# Designing a minibinder against an AAA family ATPase

The target is an AAA family ATPase from Bacteria candidate phyla.

Target sequence: MTTTVKIQLLLQANYIMKLFLTGKPGCGKTTLFLKIISSLDINVSGFYTEEIRKRGVRVGFRIKTFDGRQGVLASISEPTENRIGRYYVDLQTFERIAIPTMKTNAQLYAIDEIGKMEMLSAGFREMLTTLLNSDQNILATVGLRYRNILPSEGMVIEVKPERIDHLRDKVVKILKSG

Starting binder sequence: MSALEHFVDVAAEIDKEMGPGFRPSVSVLREKLKDVDPKYVEKFLSGFGDDEKGISRNKFLDALLKVYLESDED

Predicted complex (target, then binder):
């Protein structure tokens, strides 16, 4: 019996996974996050973020949900009350899209990212606290500055580019056991 | 048997003993892991406070899985 199979047997009963992916910008957190989710055949709720580029220049960020909704999280061109660097953050759009995904019944809640823009939202912070204290399975990417807000429960894994496929394979095997 | 396999085998025996009412302290876990490679024991125990008591099965499994996920084996 391999180590993986022994671990899978341990997890068959009453294990709740909270997995938090950290690392330096560009380390591949979002890549690993999406690779894990694309390899699962379970109900996933939550959101992820994408860069918006025009002629190779990053001009903003889009938020997308796993049930097909999307919106502009931040842009250099559409003024709002909330600014981070050169980006205006649209918290009303963010909350309208993100918060419902954290209330919907799912087998896994997946969040990319617990980061600077998202944490501007009081509504998100409140729902995140509720989710982190729940009996729900969670997969999230976490900005380096926000590692300290994570609960003592769960696993914090630093993502390194050379280990992305190795980690994806292990995490998927663990999740498929349960 | 590799050192990782030995660690997982010992952890599995602890889980079997834990049952629904078994809630060990860090000191109890350290004693039960005394013959396991210290590399894995220290990684495993780093998931707990130094004097933590009443460790849940879920938190025990979190610490076990973190060691497994961070390993280059398997």
């Amino acid at each position: 019996m391999t180590t993986t199979v022994k671990i899978q047997l341990l997890l068959q009963a009453n294990y709740i996974m909270k997995l938090f992916l950290t690392g330096k910008p560009g380390c591949g957190k979002t890549t690993l996050f999406l690779k894990i989710i694309s390899s699962l055949d379970i109900n996933v709720s939550g959101f992820y973020t994408e860069e918006i580029r025009k002629r190779g220049v990053r001009v903003g960020f889009r938020i997308k949900t796993f049930d097909g909704r999307q919106g502009v999280l931040a842009s250099i061109s559409e003024p709002t009350e909330n600014r981070i660097g050169r980006y205006y953050v649209d918290l009303q759009t963010f909350e309208r899209i993100a918060i419902p995904t954290m209330k919907t019944n799912a087998q896994l809640y997946a969040i990319d990212e617990i980061g600077k823009m998202e944490m501007l939202s009081a509504g998100f912070r409140e729902m995140l606290t509720t989710l982190l204290n729940s009996d729900q399975n969670i997969l999230a990417t976490v900005g380096l500055r926000y590692r300290n807000i994570l609960p003592s429960e769960g696993m914090v894994i630093e993502v390194k580019p050379e280990r992305i496929d190795h980690l994806r394979d292990k995490v998927v095997k663990i999740l498929k056991s349960g | 048997m590799s050192a990782l396999e030995h660690f997982v085998d010992v952890a599995a025996e602890i889980d079997k003993e834990m049952g629904p009412g078994f809630r060990p302290s860090v000191s109890v876990l350290r004693e039960k892991l005394k013959d396991v490679d210290p590399k894995y024991v220290e990684k495993f125990l780093s998931g707990f406070g130094d004097d933590e008591k009443g460790i849940s099965r879920n938190k025990f499994l979190d610490a076990l899985l973190k060691v497994y996920l961070e390993s280059d084996e398997d």

All structures here are computed, and each effect comes from comparing predicted interfaces rather than from measurement.

## Round 1: D62H

Q: What happens when the binder's fourth helix receives the replacement D62H?

A: It is predicted to be deleterious, so the starting design remains the parent, the best design so far. D62 hydrogen bonds to target Y15 and the backbone of target G154. Histidine keeps the Y15 bond and reaches the backbones of target I16, K18 and E153, but lets go of G154, while binder N58 loses its packing against Y15. The new contacts apparently do not make up for the fit of the small aspartate.

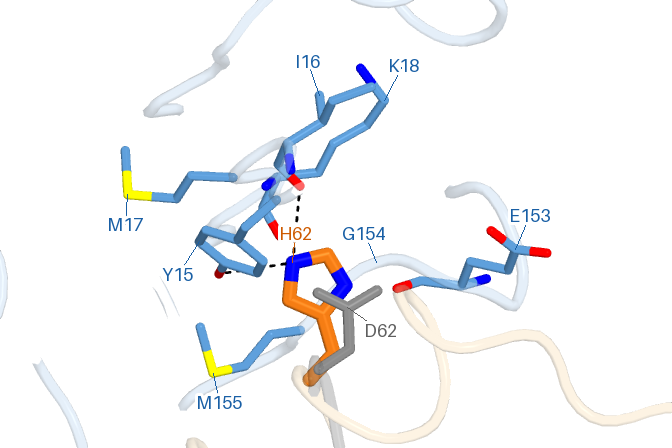
D62H, with the old side chain in gray, the new one in orange, and target residues including Y15, K18 and G154 in blue. These views use one predicted model apiece and draw its polar contacts as dashes; only those that persist from model to model count as bonds in the text.

## Round 2: F7L

Q: How does the design respond to F7L, which trades an aromatic ring in the first helix for a smaller aliphatic group?

A: The replacement is predicted to be beneficial and enters the parent. Neither residue makes steady contact with the target. Elsewhere, binder E5 gains a salt bridge to target K6, and binder L69 loses contact with target I174. The effect is presumably indirect, and these shifts do not establish its cause.

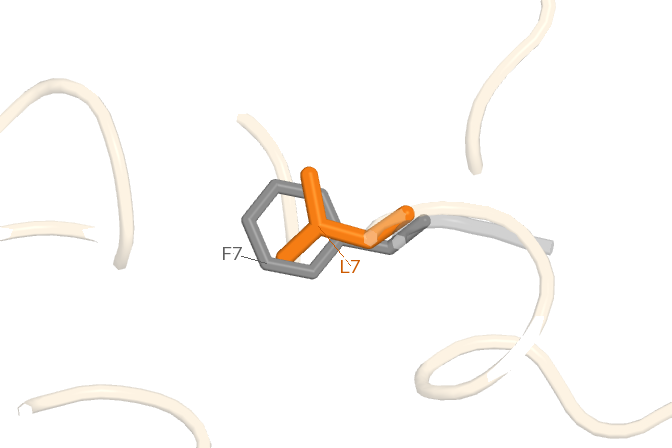
F7L, with no target residue near enough to be drawn.

## Round 3: E5Q

Q: What does removing a charge from the first helix with E5Q do?

A: The predicted effect is neutral, and the parent keeps E5. The salt bridge to target K6 disappears, and glutamine only grazes target M1, T3 and K6. That bridge therefore seems dispensable, which makes it an unlikely explanation for the gain from F7L.

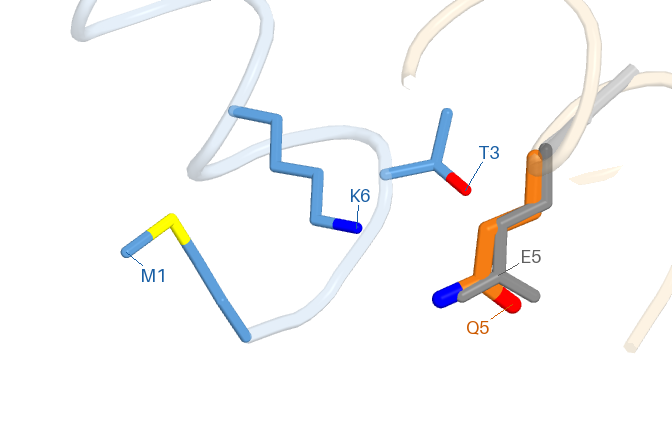
E5Q beside target M1, T3 and K6.

## Round 4: K66Q

Q: And if K66Q removes a positive charge from the fourth helix?

A: This is predicted to be beneficial, and Q66 joins L7 in the parent. Both lysine and glutamine rest against target M155 and hydrogen bond to the backbone of target V156. The differences lie elsewhere: binder L65 and L69 gain packing against target I7 and I174, respectively, while binder L61 and E70 lose some of theirs. Glutamine may let the helix settle better, though its own contacts do not explain the gain.

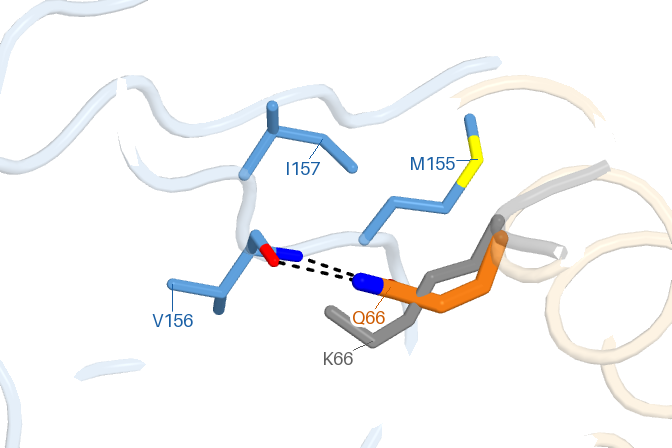
K66Q alongside target M155, V156 and I157.

## Round 5: P38A

Q: Does it matter if P38A takes a proline out of the third helix?

A: The replacement is predicted to be neutral and is not kept. Alanine generally suits a helix better than proline, but neither residue has a lasting contact with the target here.

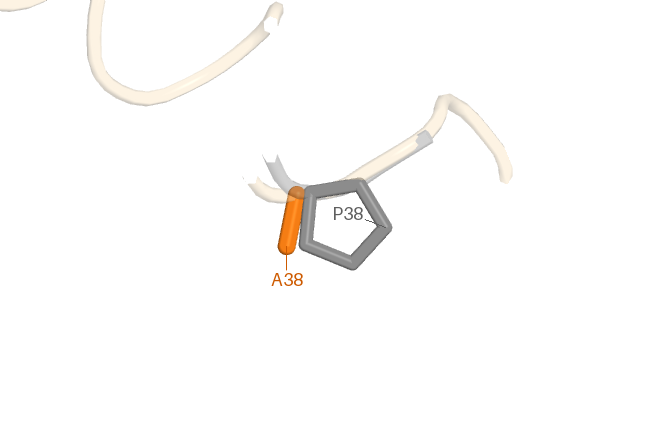
P38A, with no target residue in close range.

## Round 6: G49S

Q: What follows when G49S gives a loop glycine a small polar side chain?

A: The prediction is neutral, leaving the parent unchanged. Serine restricts the backbone more than glycine and offers a hydroxyl, but like glycine it finds no steady partner on the target.

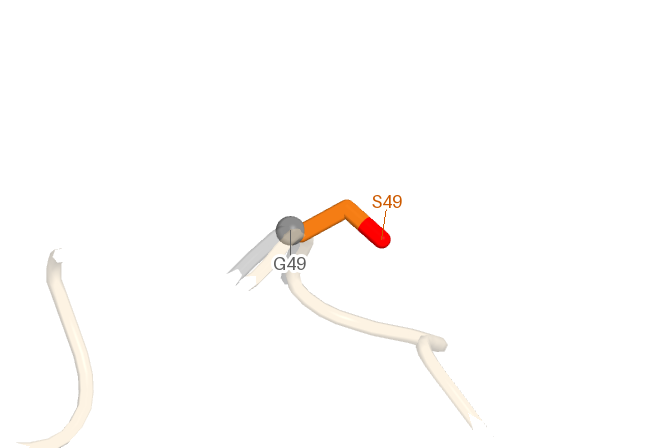
G49S, with no target residue close enough to show.

## Round 7: D62P

Q: How does the fourth helix take D62P?

A: The replacement is predicted to be strongly deleterious, and D62 stays. Proline touches target E153 but loses the hydrogen bonds to target Y15 and the G154 backbone. Binder N58 also loses its packing against Y15 and its bond to the backbone of target I16. Proline has neither a polar side chain nor a backbone NH, so it probably both removes an anchor and disturbs the helix.

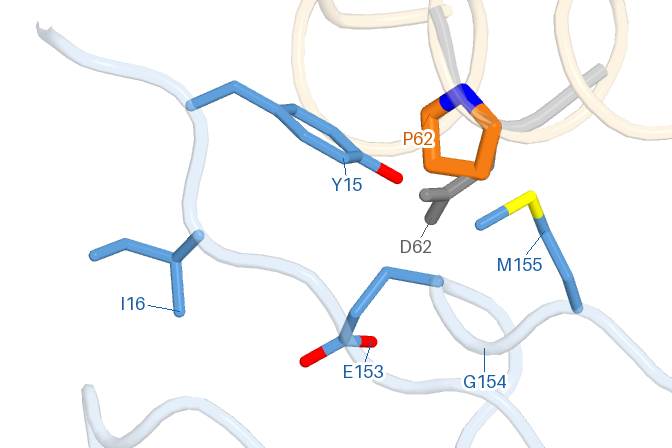
D62P near target Y15, E153 and G154.

## Round 8: G54S

Q: What about G54S, at a loop glycine shortly before the fourth helix?

A: It is predicted to be neutral, and the parent retains glycine. Neither residue engages the target steadily. At the binder's far end, D74 loses its backbone hydrogen bonds with target T4, which suggests that these terminal contacts contribute little.

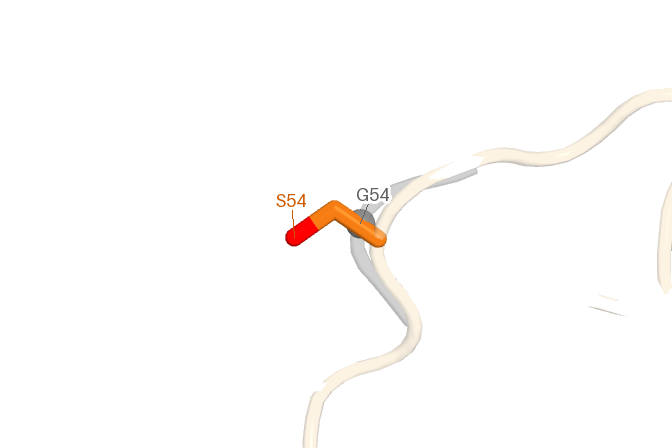
G54S, with no target residue nearby to draw.

## Round 9: P20S

Q: What is the effect of P20S, which exchanges a proline in the first helix for serine?

A: It is predicted to be beneficial, so the parent now carries F7L, K66Q and P20S. Position 20 has no steady target contact before or after, and some contacts elsewhere disappear, including that of binder A12 with target L10. The contacts do not explain the improvement. One possibility is that removing proline relaxes the binder's backbone.

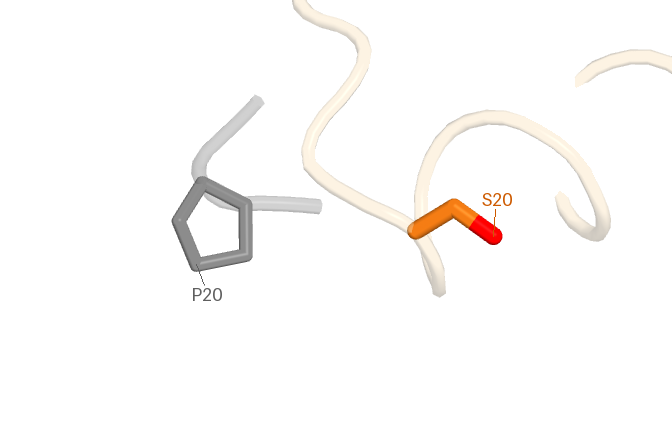
P20S, with the old binder superimposed on the new pose and no target residue close enough to appear.

## Round 10: E5R

Q: What if E5R reverses the charge at binder position 5?

A: The reversal is predicted to be neutral and is not adopted. The salt bridge gives way to a positive charge close to target K6, but arginine also lies against target T3 and hydrogen bonds to the backbone of target M1. These effects may cancel, or, as E5Q suggests, the position may simply matter little.

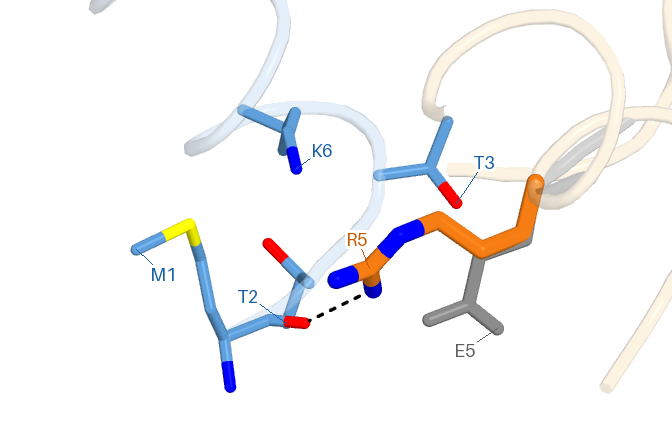
E5R with target M1, T2, T3 and K6.

## Round 11: D9E

Q: Does lengthening an acid in the first helix with D9E change anything?

A: A neutral effect is predicted, so D9 remains. Glutamate preserves the salt bridge to target K6 and adds packing against it, while binder E5 loses its own bridge to that lysine. One acidic partner may be all that K6 needs.

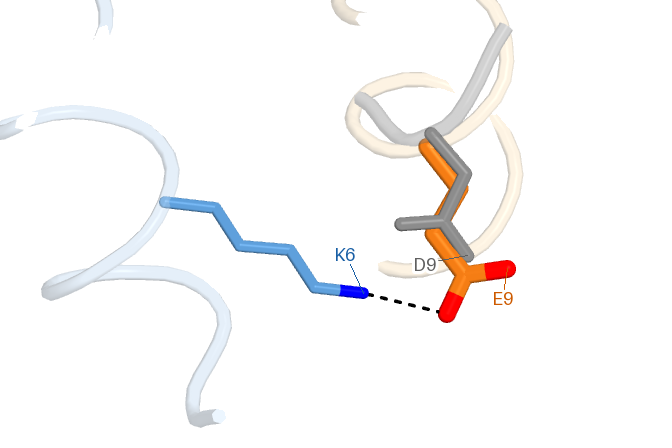
D9E next to target K6.

## Round 12: L65Q

Q: How does L65Q fare, placing an amide of similar size in the fourth helix?

A: It is predicted to be strongly deleterious, and the parent keeps leucine. L65 sits among target L11, Y15, M155 and I174, a largely hydrophobic patch. Glutamine still reaches all but Y15, and binder Y68 loses contact with I174. The likely cost is burying a polar amide without a hydrogen bond partner on the target, so a similar set of neighbors can conceal a poor chemical match.

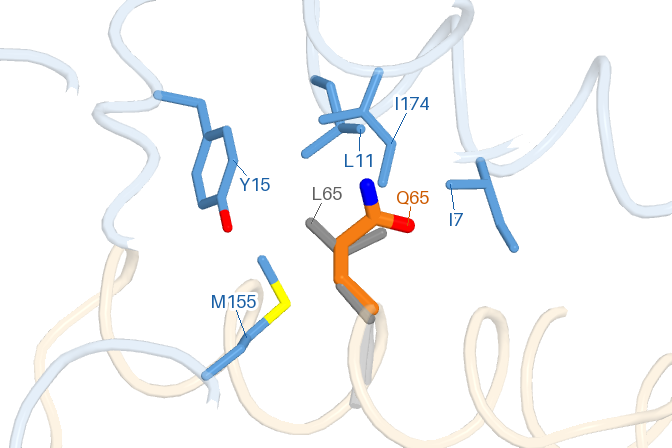
L65Q among target I7, L11, Y15, M155 and I174.

## Round 13: N58Y

Q: What happens when N58Y puts an aromatic ring early in the fourth helix?

A: The predicted effect is strongly deleterious, and N58 is retained. Like asparagine, tyrosine lies against target Y15 and I16 and hydrogen bonds to the I16 backbone. However, binder R57 loses its bonds to the backbones of target L10 and A13, and binder D62 no longer packs against target G154. The bulky ring seems to keep its own contacts at its neighbors' expense.

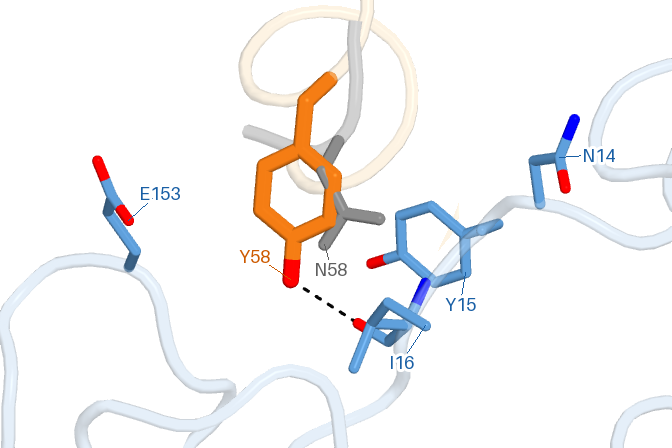
N58Y beside target N14, Y15, I16 and E153.

## Round 14: S71T

Q: What does an extra methyl group, from S71T, do in the binder's tail?

A: It is predicted to be neutral, and the parent stays as it is. S71 uses its backbone to hydrogen bond with target R163, H166 and K170, and threonine keeps the bonds to R163 and K170. Because the main chain makes these contacts, the side chain probably has some freedom.

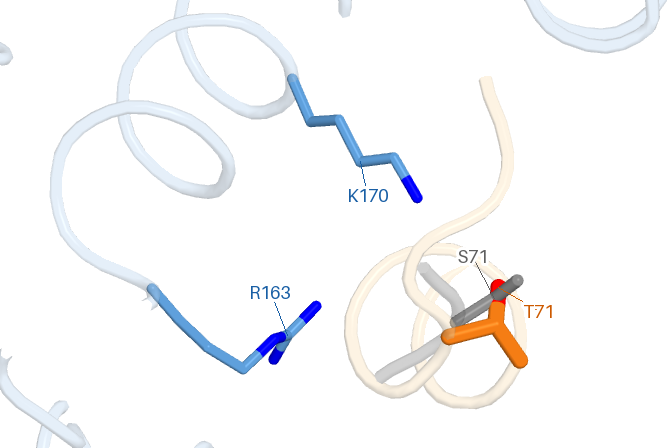
S71T near target R163 and K170.

## Round 15: E5D

Q: How does a shorter acid, introduced by E5D, compare with the parent's glutamate?

A: The replacement is predicted to be neutral and is not carried forward. Aspartate keeps the salt bridge to target K6, packs against it and adds a hydrogen bond to target T3. With acidic, uncharged and basic residues all faring alike, contacts at this position appear to carry little weight.

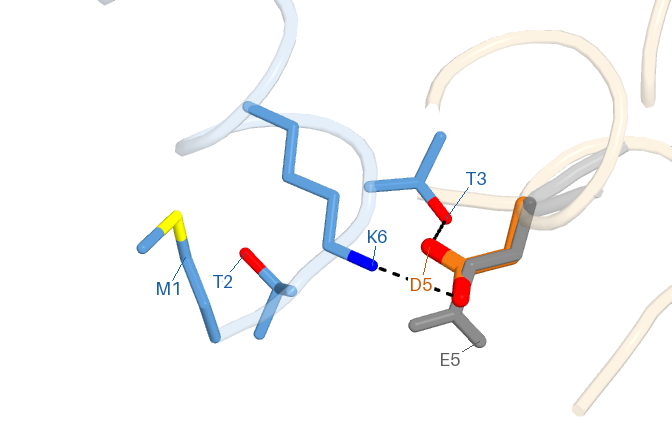
E5D alongside target M1, T2, T3 and K6.

## Round 16: D62E

Q: What comes of D62E, which keeps the charge and adds a methylene group?

A: It is predicted to be strongly deleterious, so the parent keeps aspartate. Glutamate still bonds to the backbone of target G154 but only rests against target Y15, without the hydrogen bond. Binder R57 also loses its bonds to the backbones of target L10 and A13. Charge alone is evidently not enough, and reach seems critical. Histidine, which keeps the Y15 bond, is less damaging than proline or glutamate, which lose it.

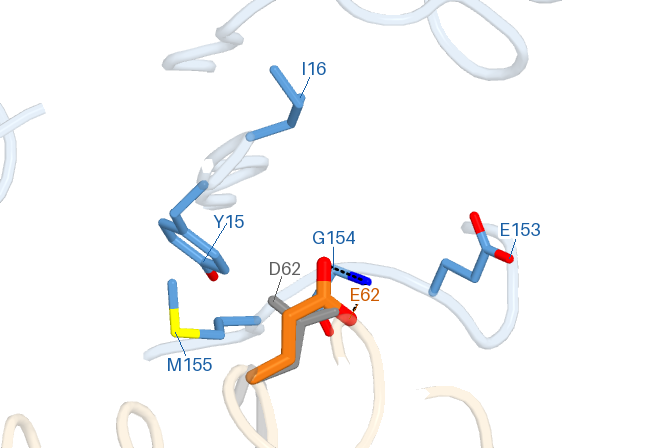
D62E with target Y15, I16, G154 and M155.

## Round 17: Y68S

Q: What if Y68S swaps a large hydroxyl-bearing side chain in the fourth helix for a small one?

A: This is predicted to be deleterious, and Y68 stays. Tyrosine hydrogen bonds to target T4 and lies against target I7, K170 and I174. Serine keeps only the bond from its backbone to K170, and binder L69 also loses contact with I174. Serine is probably too short either to cover this surface or to reach T4.

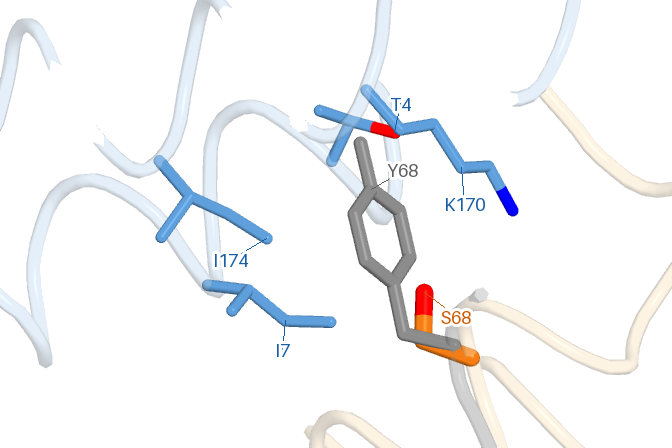
Y68S near target T4, I7, K170 and I174.

## The final design and what the target wants

The best design overall combines F7L, P20S and K66Q, and is predicted to be far better than the start, with a confidently modelled interface.

Final binder sequence: MSALEHLVDVAAEIDKEMGSGFRPSVSVLREKLKDVDPKYVEKFLSGFGDDEKGISRNKFLDALLQVYLESDED

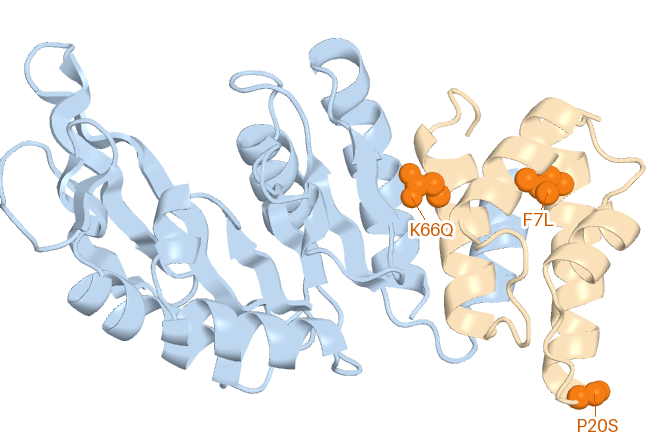
The whole final complex, with the target in pale blue, the binder in pale orange and the side chains that differ from the start as orange spheres.

The predictions favor an interface carried by the binder's fourth helix. Position 65 calls for a hydrophobic side chain such as leucine against target L11, Y15, M155 and I174. Position 68 favors tyrosine, which covers target I7 and I174 while bonding to T4. Compact polar residues suit the target's loops: binder N58 meets the backbone of target I16, and binder D62 links target Y15 to the G154 backbone. Binder R57 is never replaced, but its bonds to the target backbone vanish with both N58Y and D62E, so they look worth preserving.

The predictions also prefer glutamine to lysine at binder position 66, and favor leucine at 7 and serine at 20, although these last two make no steady target contact. Binder positions 5, 9, 38, 49, 54 and 71 tolerate the replacements tried. What the predictions argue against is a polar residue at 65, a small one at 68, a bulky ring at 58, and histidine, proline or even the closely related glutamate at 62.